Minibinder design against a four helix bundle protein

The target is a four helix bundle protein from a Myxococcales bacterium.

Target sequence: MLKIYSDMLDWLEQLADIIERISRHDPDLARQLRRASRSVILNTAEGMDARGRNKPAKYTLALGEMRESWAALEVSVRLRYIAPLDAAFEDRSQKIIGTLYRLAHSHSR

Starting binder and first template: MESLVKFSPEDLEELRRALKEAGILEKDYERIIEILRRPFRDVSPEEFKRHLEGLLDAGFFASFVKE

Predicted structure:
């Protein structure tokens, strides 16, 4: 659990620089990515404190925001607002997605 | 380049108090605030504090808490 928190914070810091670059080309897409990316962290935090069926529901919301964030990044690369994402950033993003997927689909009593 | 959220001296004191209450050492206050400042650049200082408190309560900054 502590590792995923660090990964999410590091991911968010890396995104802050990327979002600034996107905003020079497409401010609306940058705002969408900023909202989606901070929502990953906020929904994850709510899932940690939630009980019962609300717990996987919050993690499912966080996973959806990860997918939205990734889509915005992929569009930004294809439209050449930013350079292709480096492998370390992609790996970190995939680890976050994998952890949220497991949390959203865990059967907890 | 968008402006970062501006904190009055009173806002900064509220943020520092929340960090202190969560057990964060003073040497790390600035670092934690700066991690969040750009992702949350378009929220009010009150909203920023609320989000910081929620993240602290969930343990997102547990690696910064003294033992």
């Amino acid at each position: 659990m502590l590792k995923i928190y660090s990964d999410m914070l590091d991911w968010l810091e890396q995104l802050a620089d990327i979002i600034e670059r996107i905003s020079r080309h497409d401010p609306d897409l940058a705002r969408q990515l900023r909202r989606a990316s901070r929502s990953v962290i906020l929904n994850t935090a709510e899932g940690m404190d939630a009980r019962g069926r609300n717990k996987p529901a919050k993690y499912t919301l966080a996973l959806g925001e990860m997918r939205e964030s990734w889509a915005a990044l992929e569009v930004s690369v294809r439209l050449r607002y930013i350079a292709p994402l480096d492998a370390a950033f992609e790996d970190r993003s995939q680890k976050i997605i994998g952890t949220l997927y497991r949390l959203a689909h865990s059967h907890s009593r | 380049m968008e402006s970062l959220v501006k904190f009055s001296p009173e806002d900064l004191e509220e943020l520092r108090r929340a960090l202190k209450e969560a057990g964060i050492l003073e040497k790390d206050y600035e670092r934690i605030i700066e991690i969040l400042r750009r992702p949350f650049r378009d929220v009010s200082p009150e909203e920023f504090k609320r989000h910081l408190e929620g993240l602290l309560d969930a343990g997102f900054f547990a690696s910064f808490v003294k033992e």

Every structure and binding outcome here is a computed prediction, not a measurement.

Step 1, R38H+D42N, is predicted to bind far worse. In the template, Arg38 on binder helix 2 rests on target Ala16 and forms salt bridges with Asp17 and Glu20, while binder Asp42, in the following loop, pairs with the target's own Arg38. The variant finds no reliable placement, plausibly because a short, mostly neutral histidine and an uncharged asparagine cannot keep those pairings. The template changes only when a step ranks better, so both swaps are dropped.

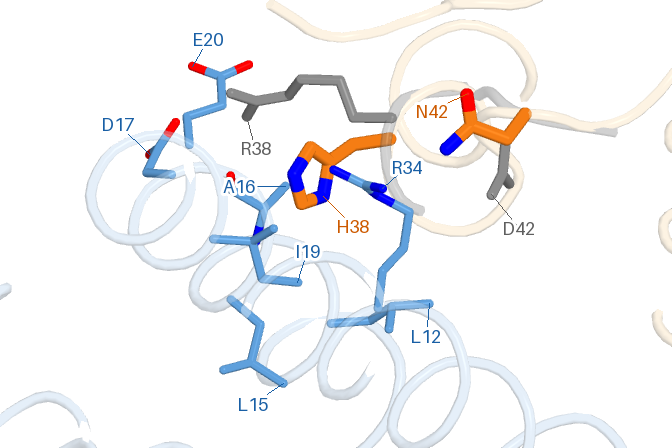
R38H+D42N overlaid on the template's pose, with old side chains gray, new ones orange and target residues, including Ala16, Asp17 and Glu20, blue. Throughout, dashed lines are the polar contacts of just the one model drawn; some don't hold up in repeat predictions, and the text doesn't count them.

Step 2, D57K+F60M, makes the modelled interaction much weaker. Binder Asp57 on helix 3 has no lasting contact, but loop residue Phe60 sits among target Tyr5, Met8, Leu9, Ile41, Thr44 and Ala45. Flexible methionine may fill this largely nonpolar patch less well than a ring, though the variant's position is uncertain and the charge reversal could also matter.

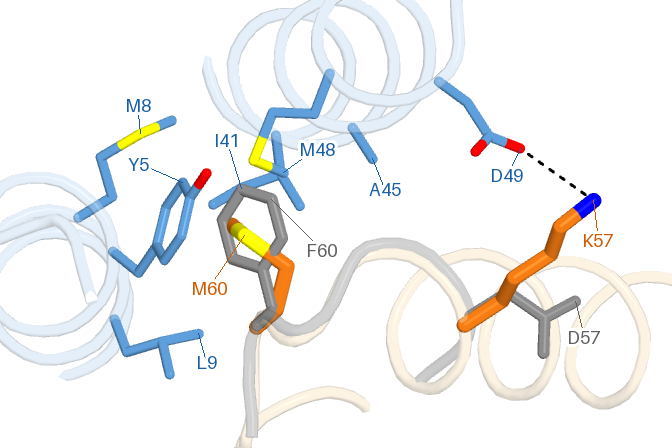
D57K+F60M with target Tyr5, Met8, Leu9, Ile41 and Ala45.

Step 3, D57E+G59Q, ranks far worse. Binder Asp57 does not steadily engage the target, and Gly59 only grazes target Leu2 and Tyr5, so contacts do not explain why the complex becomes uncertain. The loop after helix 3 may need the backbone freedom of glycine.

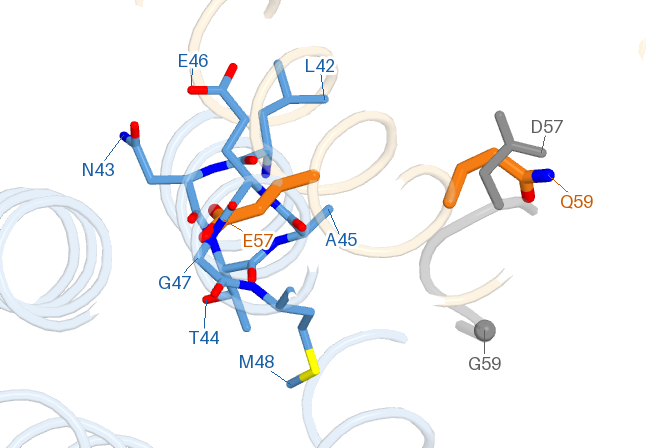
D57E+G59Q overlaid on the template's pose beside target Leu42 through Met48.

Step 4, I35F+R38S+L55A, is expected to hurt badly. Serine is too short and lacks the charge to replace binder Arg38 at target Asp17 and Glu20, and alanine removes most of the helix 3 leucine that lies against target Ile41. Binder Ile35, lightly touching target Leu9 and Glu13, becomes bulkier. No dependable pose emerges, and the swaps' effects cannot be separated.

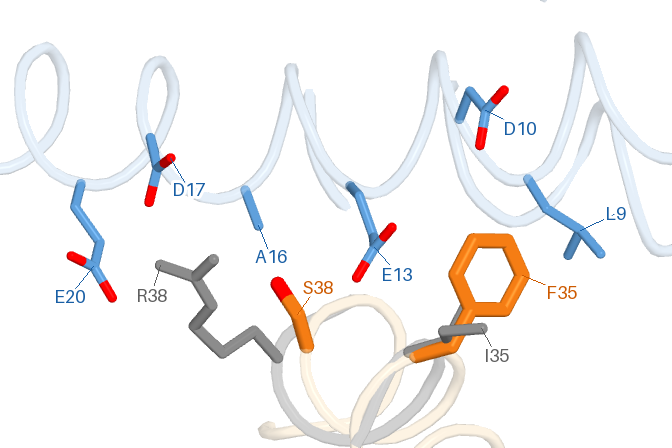
I35F+R38S overlaid on the template's pose near target Leu9, Glu13, Asp17 and Glu20.

In step 5, R41Y+H51G is predicted to impair binding severely. Binder loop residue Arg41 pairs with target Glu20 and leans on target Arg34 despite their like charges, while His51 on binder helix 3 meets target Leu42. Tyrosine gives up the charge, and glycine removes a side chain and may loosen the helix. Either could explain why the variant has no clear docking position.

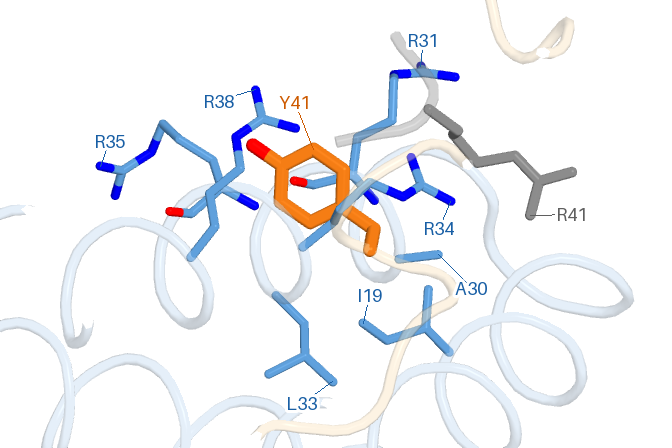
R41Y overlaid on the template's pose near target Ile19, Arg34 and Arg38.

Step 6, F40G+D42F+H51F+L55R, ranks far worse. In the template these binder positions all meet one stretch of target helix: Phe40 covers Arg38 and Leu42, Asp42 pairs with Arg38, His51 touches Leu42, and Leu55 touches Ile41. The variant cannot be placed with confidence. Removing a ring and bringing a charge up to nonpolar side chains are both likely costs.

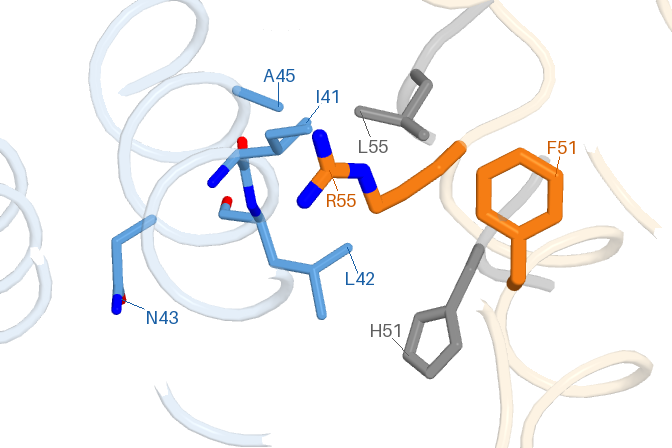
H51F+L55R overlaid on the template's pose near target Ile41, Leu42 and Ala45.

Step 7, P39L+S63G+F64L, is predicted to bind better. On binder helix 2, Leu39 keeps proline's contact with target Leu12 but loses its backbone hydrogen bond to target Arg38. Loop positions 63 and 64 have no stable contact before or after. The binder shifts, so that its Arg31 gains packing on target Leu9 and a salt bridge to Asp10, and its Ile35 reaches target Leu12. Meanwhile binder Phe60 leaves target Tyr5 and Leu9, and binder Phe61 also leaves Leu9. Leucine may suit both the helix and the nonpolar surface better than proline, but its contribution is not isolated. All three swaps enter the template.

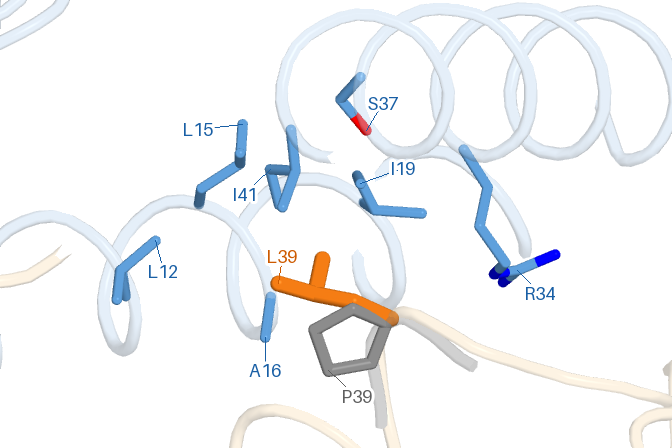
P39L with target Leu12, Ala16, Ile19 and Ile41.

With V43A+D57R in step 8, the ranking is about unchanged. Binder loop position 43 stays out of the interface, Arg57 only brushes target Asp49, and binder Ala62 loses its contact with target Tyr5. Position 57 appears to tolerate a positive charge, but neither swap is kept.

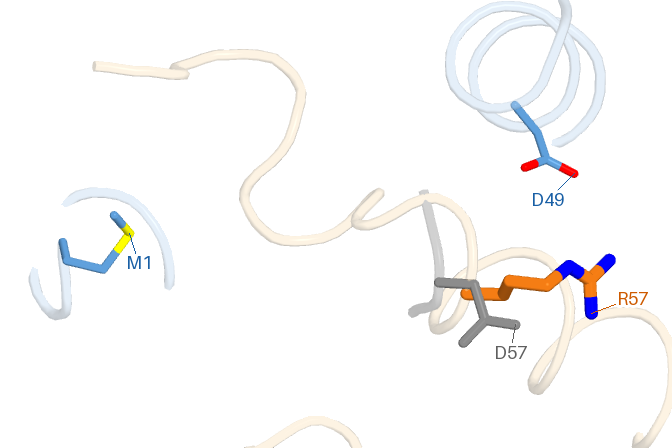
D57R with target Met1 and Asp49.

In step 9, L25R+A58Q, the modelled interaction gets stronger. Ala58 on binder helix 3 reaches only target Ala45, whereas glutamine extends across Ala45, Glu46 and Asp49. A longer, neutral polar side chain seems suited to this acidic edge, even though binder His51 and Ala62 lose their packing on target Leu42 and Tyr5, respectively. Binder loop position 25 has no steady partner either way, but an indirect effect remains possible. Both swaps are carried forward.

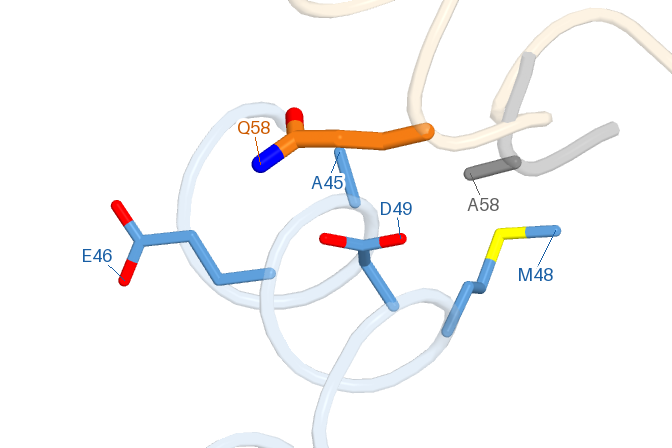
A58Q with target Ala45, Glu46, Met48 and Asp49.

Step 10, D57R+F60K, is predicted to bind much worse. The template's Phe60 lies on target Leu12, Ile41, Thr44 and Ala45, while lysine lies toward Ala45, Glu46 and Asp49. Binder Ile35, Phe40 and Leu55 lose their respective contacts with target Leu12, Leu42 and Ile41, and new contacts elsewhere do not compensate. Since Arg57 makes no lasting contact and is tolerated in step 8, the lost ring is the likelier cause.

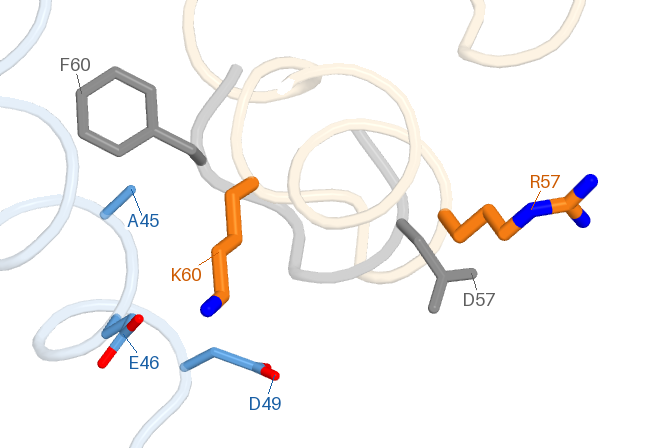
D57R+F60K near target Ala45, Glu46 and Asp49, with the template overlaid on the new pose.

Step 11, R31N+I35G+L36A+E67R, is expected to hurt greatly. Binder Arg31 bridges target Asp10 and Glu13 and touches Leu9, while binder Ile35 covers target Leu9, Leu12 and Glu13. Binder Leu36 and Glu67 have no regular target partners. The variant lacks a trustworthy pose, probably because helix 2 loses both charge and nonpolar bulk.

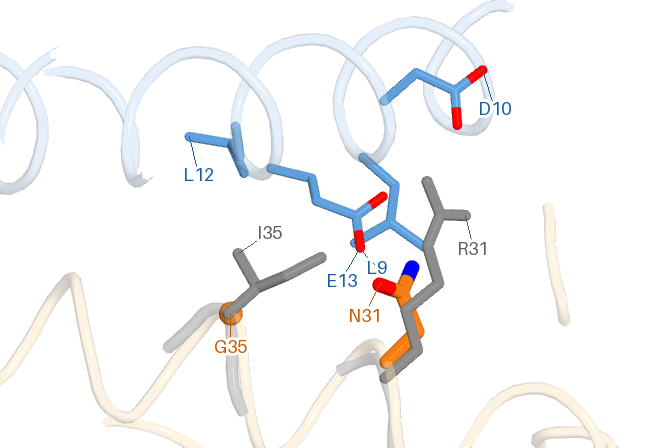
R31N+I35G overlaid on the template's pose near target Leu9, Asp10, Leu12 and Glu13.

Step 12, K27E+Q58A+G63S+L64F, ranks far worse. Back at alanine, binder position 58 keeps target Ala45 but gives up Glu46 and Asp49. Binder Phe64 and Phe60 settle on target Leu9, while binder Arg31 comes off it and Phe60 leaves target Ala45. Binder Ser63 skims target Leu2, and position 27 stays out of contact. The result fits a useful role for Gln58 without proving it.

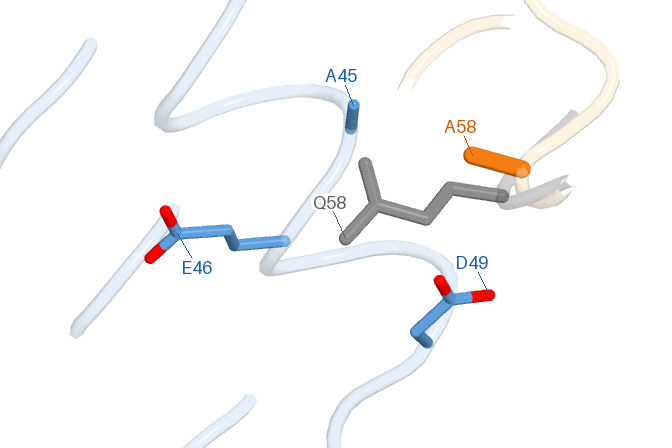
Q58A with target Ala45, Glu46 and Asp49.

The swaps of step 13, I35T+F48L+F60K, sharply weaken the modelled interaction. Binder Ile35 and Phe60 both touch target Leu12, with Phe60 also covering Ile41, Thr44 and Ala45. A smaller polar threonine and a charged lysine probably match this surface poorly, and no convincing complex forms. Phe48 on binder helix 3 has no steady target contact but might support the fold.

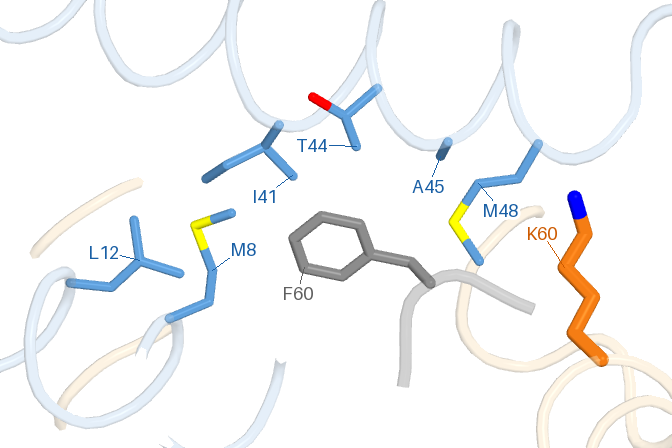
F60K overlaid on the template's pose near target Leu12, Ile41, Thr44 and Ala45.

Step 14, R31N+L39Q, is predicted to impair binding heavily. Asparagine lacks the reach and charge that binder Arg31 uses at target Asp10 and Glu13. Glutamine puts a polar amide where binder Leu39 meets nonpolar target Leu12 and Ala16. Either mismatch could account for the variant's uncertain placement.

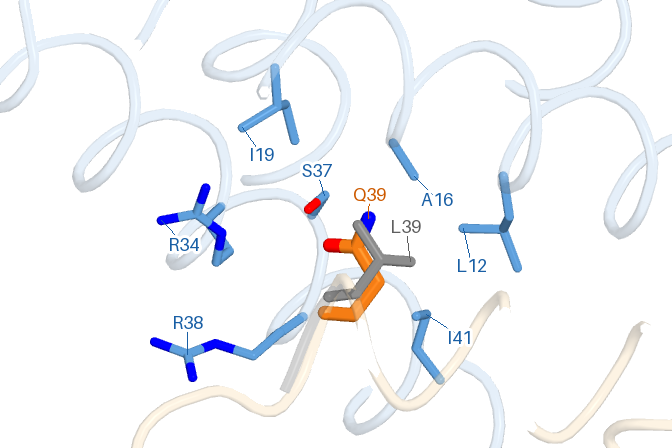
L39Q overlaid on the template's pose near target Leu12, Ala16 and Ile19.

In step 15, F40D+F60S+L64I ranks much worse. The swaps remove the ring of binder Phe40 from target Arg38 and Leu42, and that of binder Phe60 from the patch around target Ile41. Binder Leu64 has only a glancing contact with target Leu9, so the small polar replacements for the rings more plausibly explain the lack of a reliable pose.

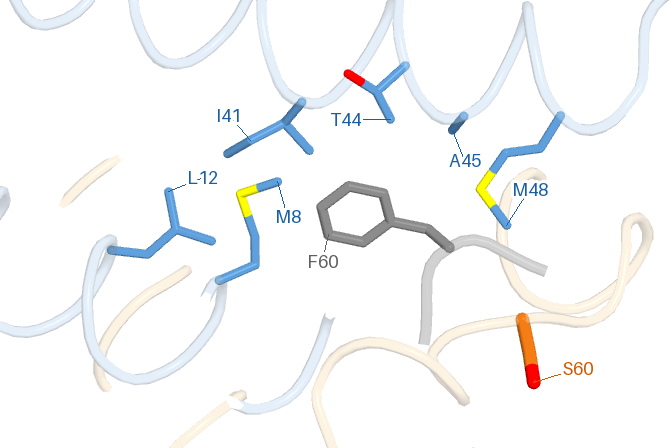
F60S overlaid on the template's pose near target Leu12, Ile41, Thr44 and Ala45.

Step 16, L39G+R41Q+Q58E, is predicted to bind far worse. Glycine strips the binder side chain that covers target Leu12 and Ala16, glutamine cannot form the salt bridge to target Glu20, and glutamate brings a negative charge toward target Glu46 and Asp49. All three look unfavorable, but the complex is too uncertain to tell them apart.

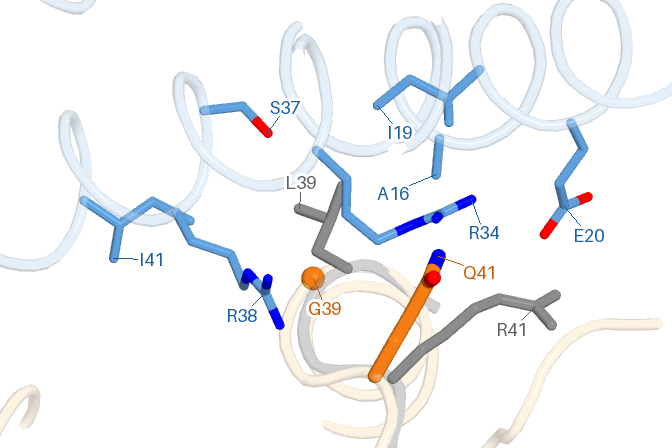
L39G+R41Q overlaid on the template's pose near target Ala16, Glu20, Arg34 and Arg38.

Step 17, G23E+E47D+V65K+E67Q, is expected to help. None of these binder positions, 47 on helix 3 and the rest in loops, holds a target contact before or after. Elsewhere, binder Phe40 gains packing on target Ile41 and binder Leu64 on target Tyr5. The benefit seems indirect, and the contacts do not show which swap supplies it. All four join the template.

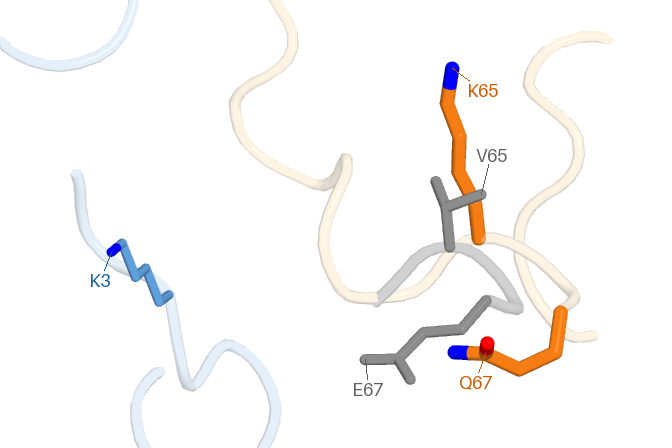
V65K+E67Q with target Lys3.

With step 18, A18V+D28A+H51G+Q58M, the modelled interaction gets far weaker. Ala18 on binder helix 1 is out of contact, and binder Asp28 and His51 only graze target Leu9 and Leu42, respectively. Methionine removes the amide of binder Gln58 from beside target Glu46 and Asp49, and glycine may destabilize helix 3. With no credible pose, these remain possibilities.

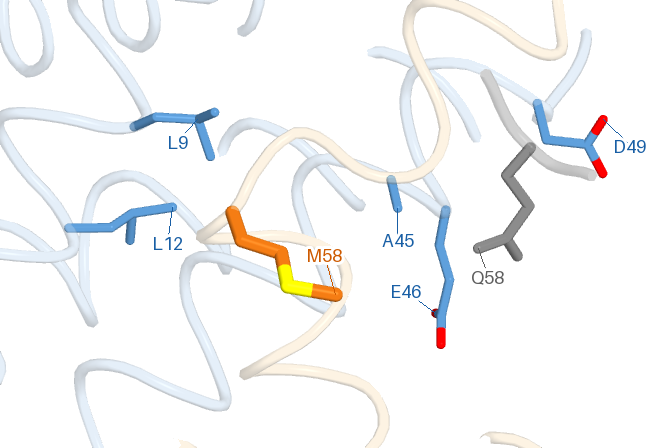
Q58M overlaid on the template's pose near target Ala45, Glu46 and Asp49.

Step 19, E2P+R41W+Q58M, ranks far worse. Proline loses the salt bridge from binder Glu2, near the N terminus, to target Arg34. Binder Trp41 still leans on target Arg34 but lacks arginine's salt bridge to Glu20 and backbone hydrogen bond to target Arg38. Binder Arg38 also lets go of target Glu20, and binder Arg31 and Ile32 leave target Leu9. Met58 keeps the same neighbors as glutamine, so the lost charge pairs are the likelier cause. A renewed bridge from binder Asp42 to target Arg38 and added packing by binder Phe60 and Phe61 do not make up for them.

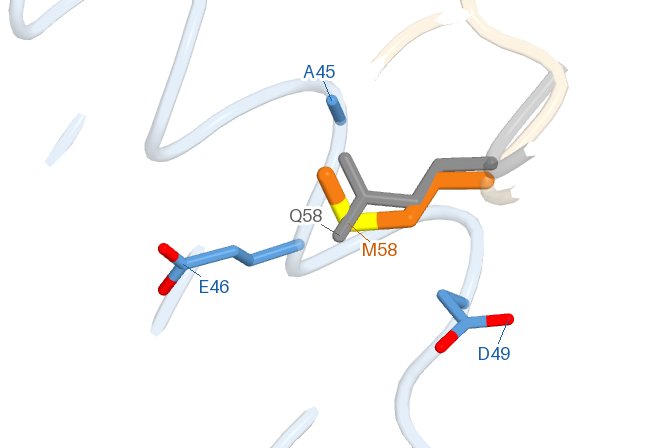
Q58M with target Ala45, Glu46 and Asp49.

The best design is the template from step 17, which carries G23E+L25R+P39L+E47D+A58Q+S63G+F64L+V65K+E67Q. It ranks far better than the start, and its interface is predicted with confidence.

Final sequence: MESLVKFSPEDLEELRRALKEAEIREKDYERIIEILRRLFRDVSPEDFKRHLEGLLDQGFFAGLKKQ

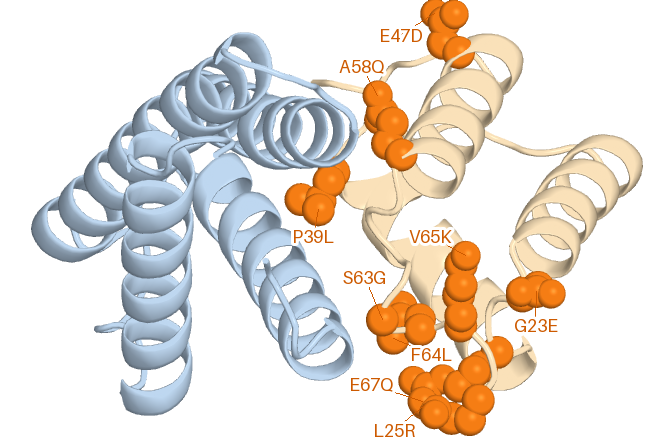
The final complex, with the target pale blue, the binder pale orange and side chains that differ from the start as orange spheres.

The predictions favor a binder that covers the target's nonpolar center with hydrophobic side chains. On binder helix 2, Ile32, Ile35 and Leu39 span target Leu9, Leu12 and Ala16. Binder Phe40, Leu55 and Phe60 gather around target Ile41, with the rings extending to Leu42, Thr44 and Ala45, and binder Leu64 meets target Tyr5 and Leu9. Around this center they favor long, complementary charges: binder Arg31 for target Asp10 and Glu13, binder Arg38 for target Asp17 and Glu20, binder Arg41 for target Glu20, and binder Glu2 for target Arg34. A neutral polar glutamine at binder position 58 appears to suit target Glu46 and Asp49.

Because every step combines swaps, these preferences are inferred. The predictions favor keeping the arginines and the rings at binder positions 40 and 60, and avoiding small or polar residues at 35, 39 and 55, an acid at 58, and new glycines in the helices that face the target.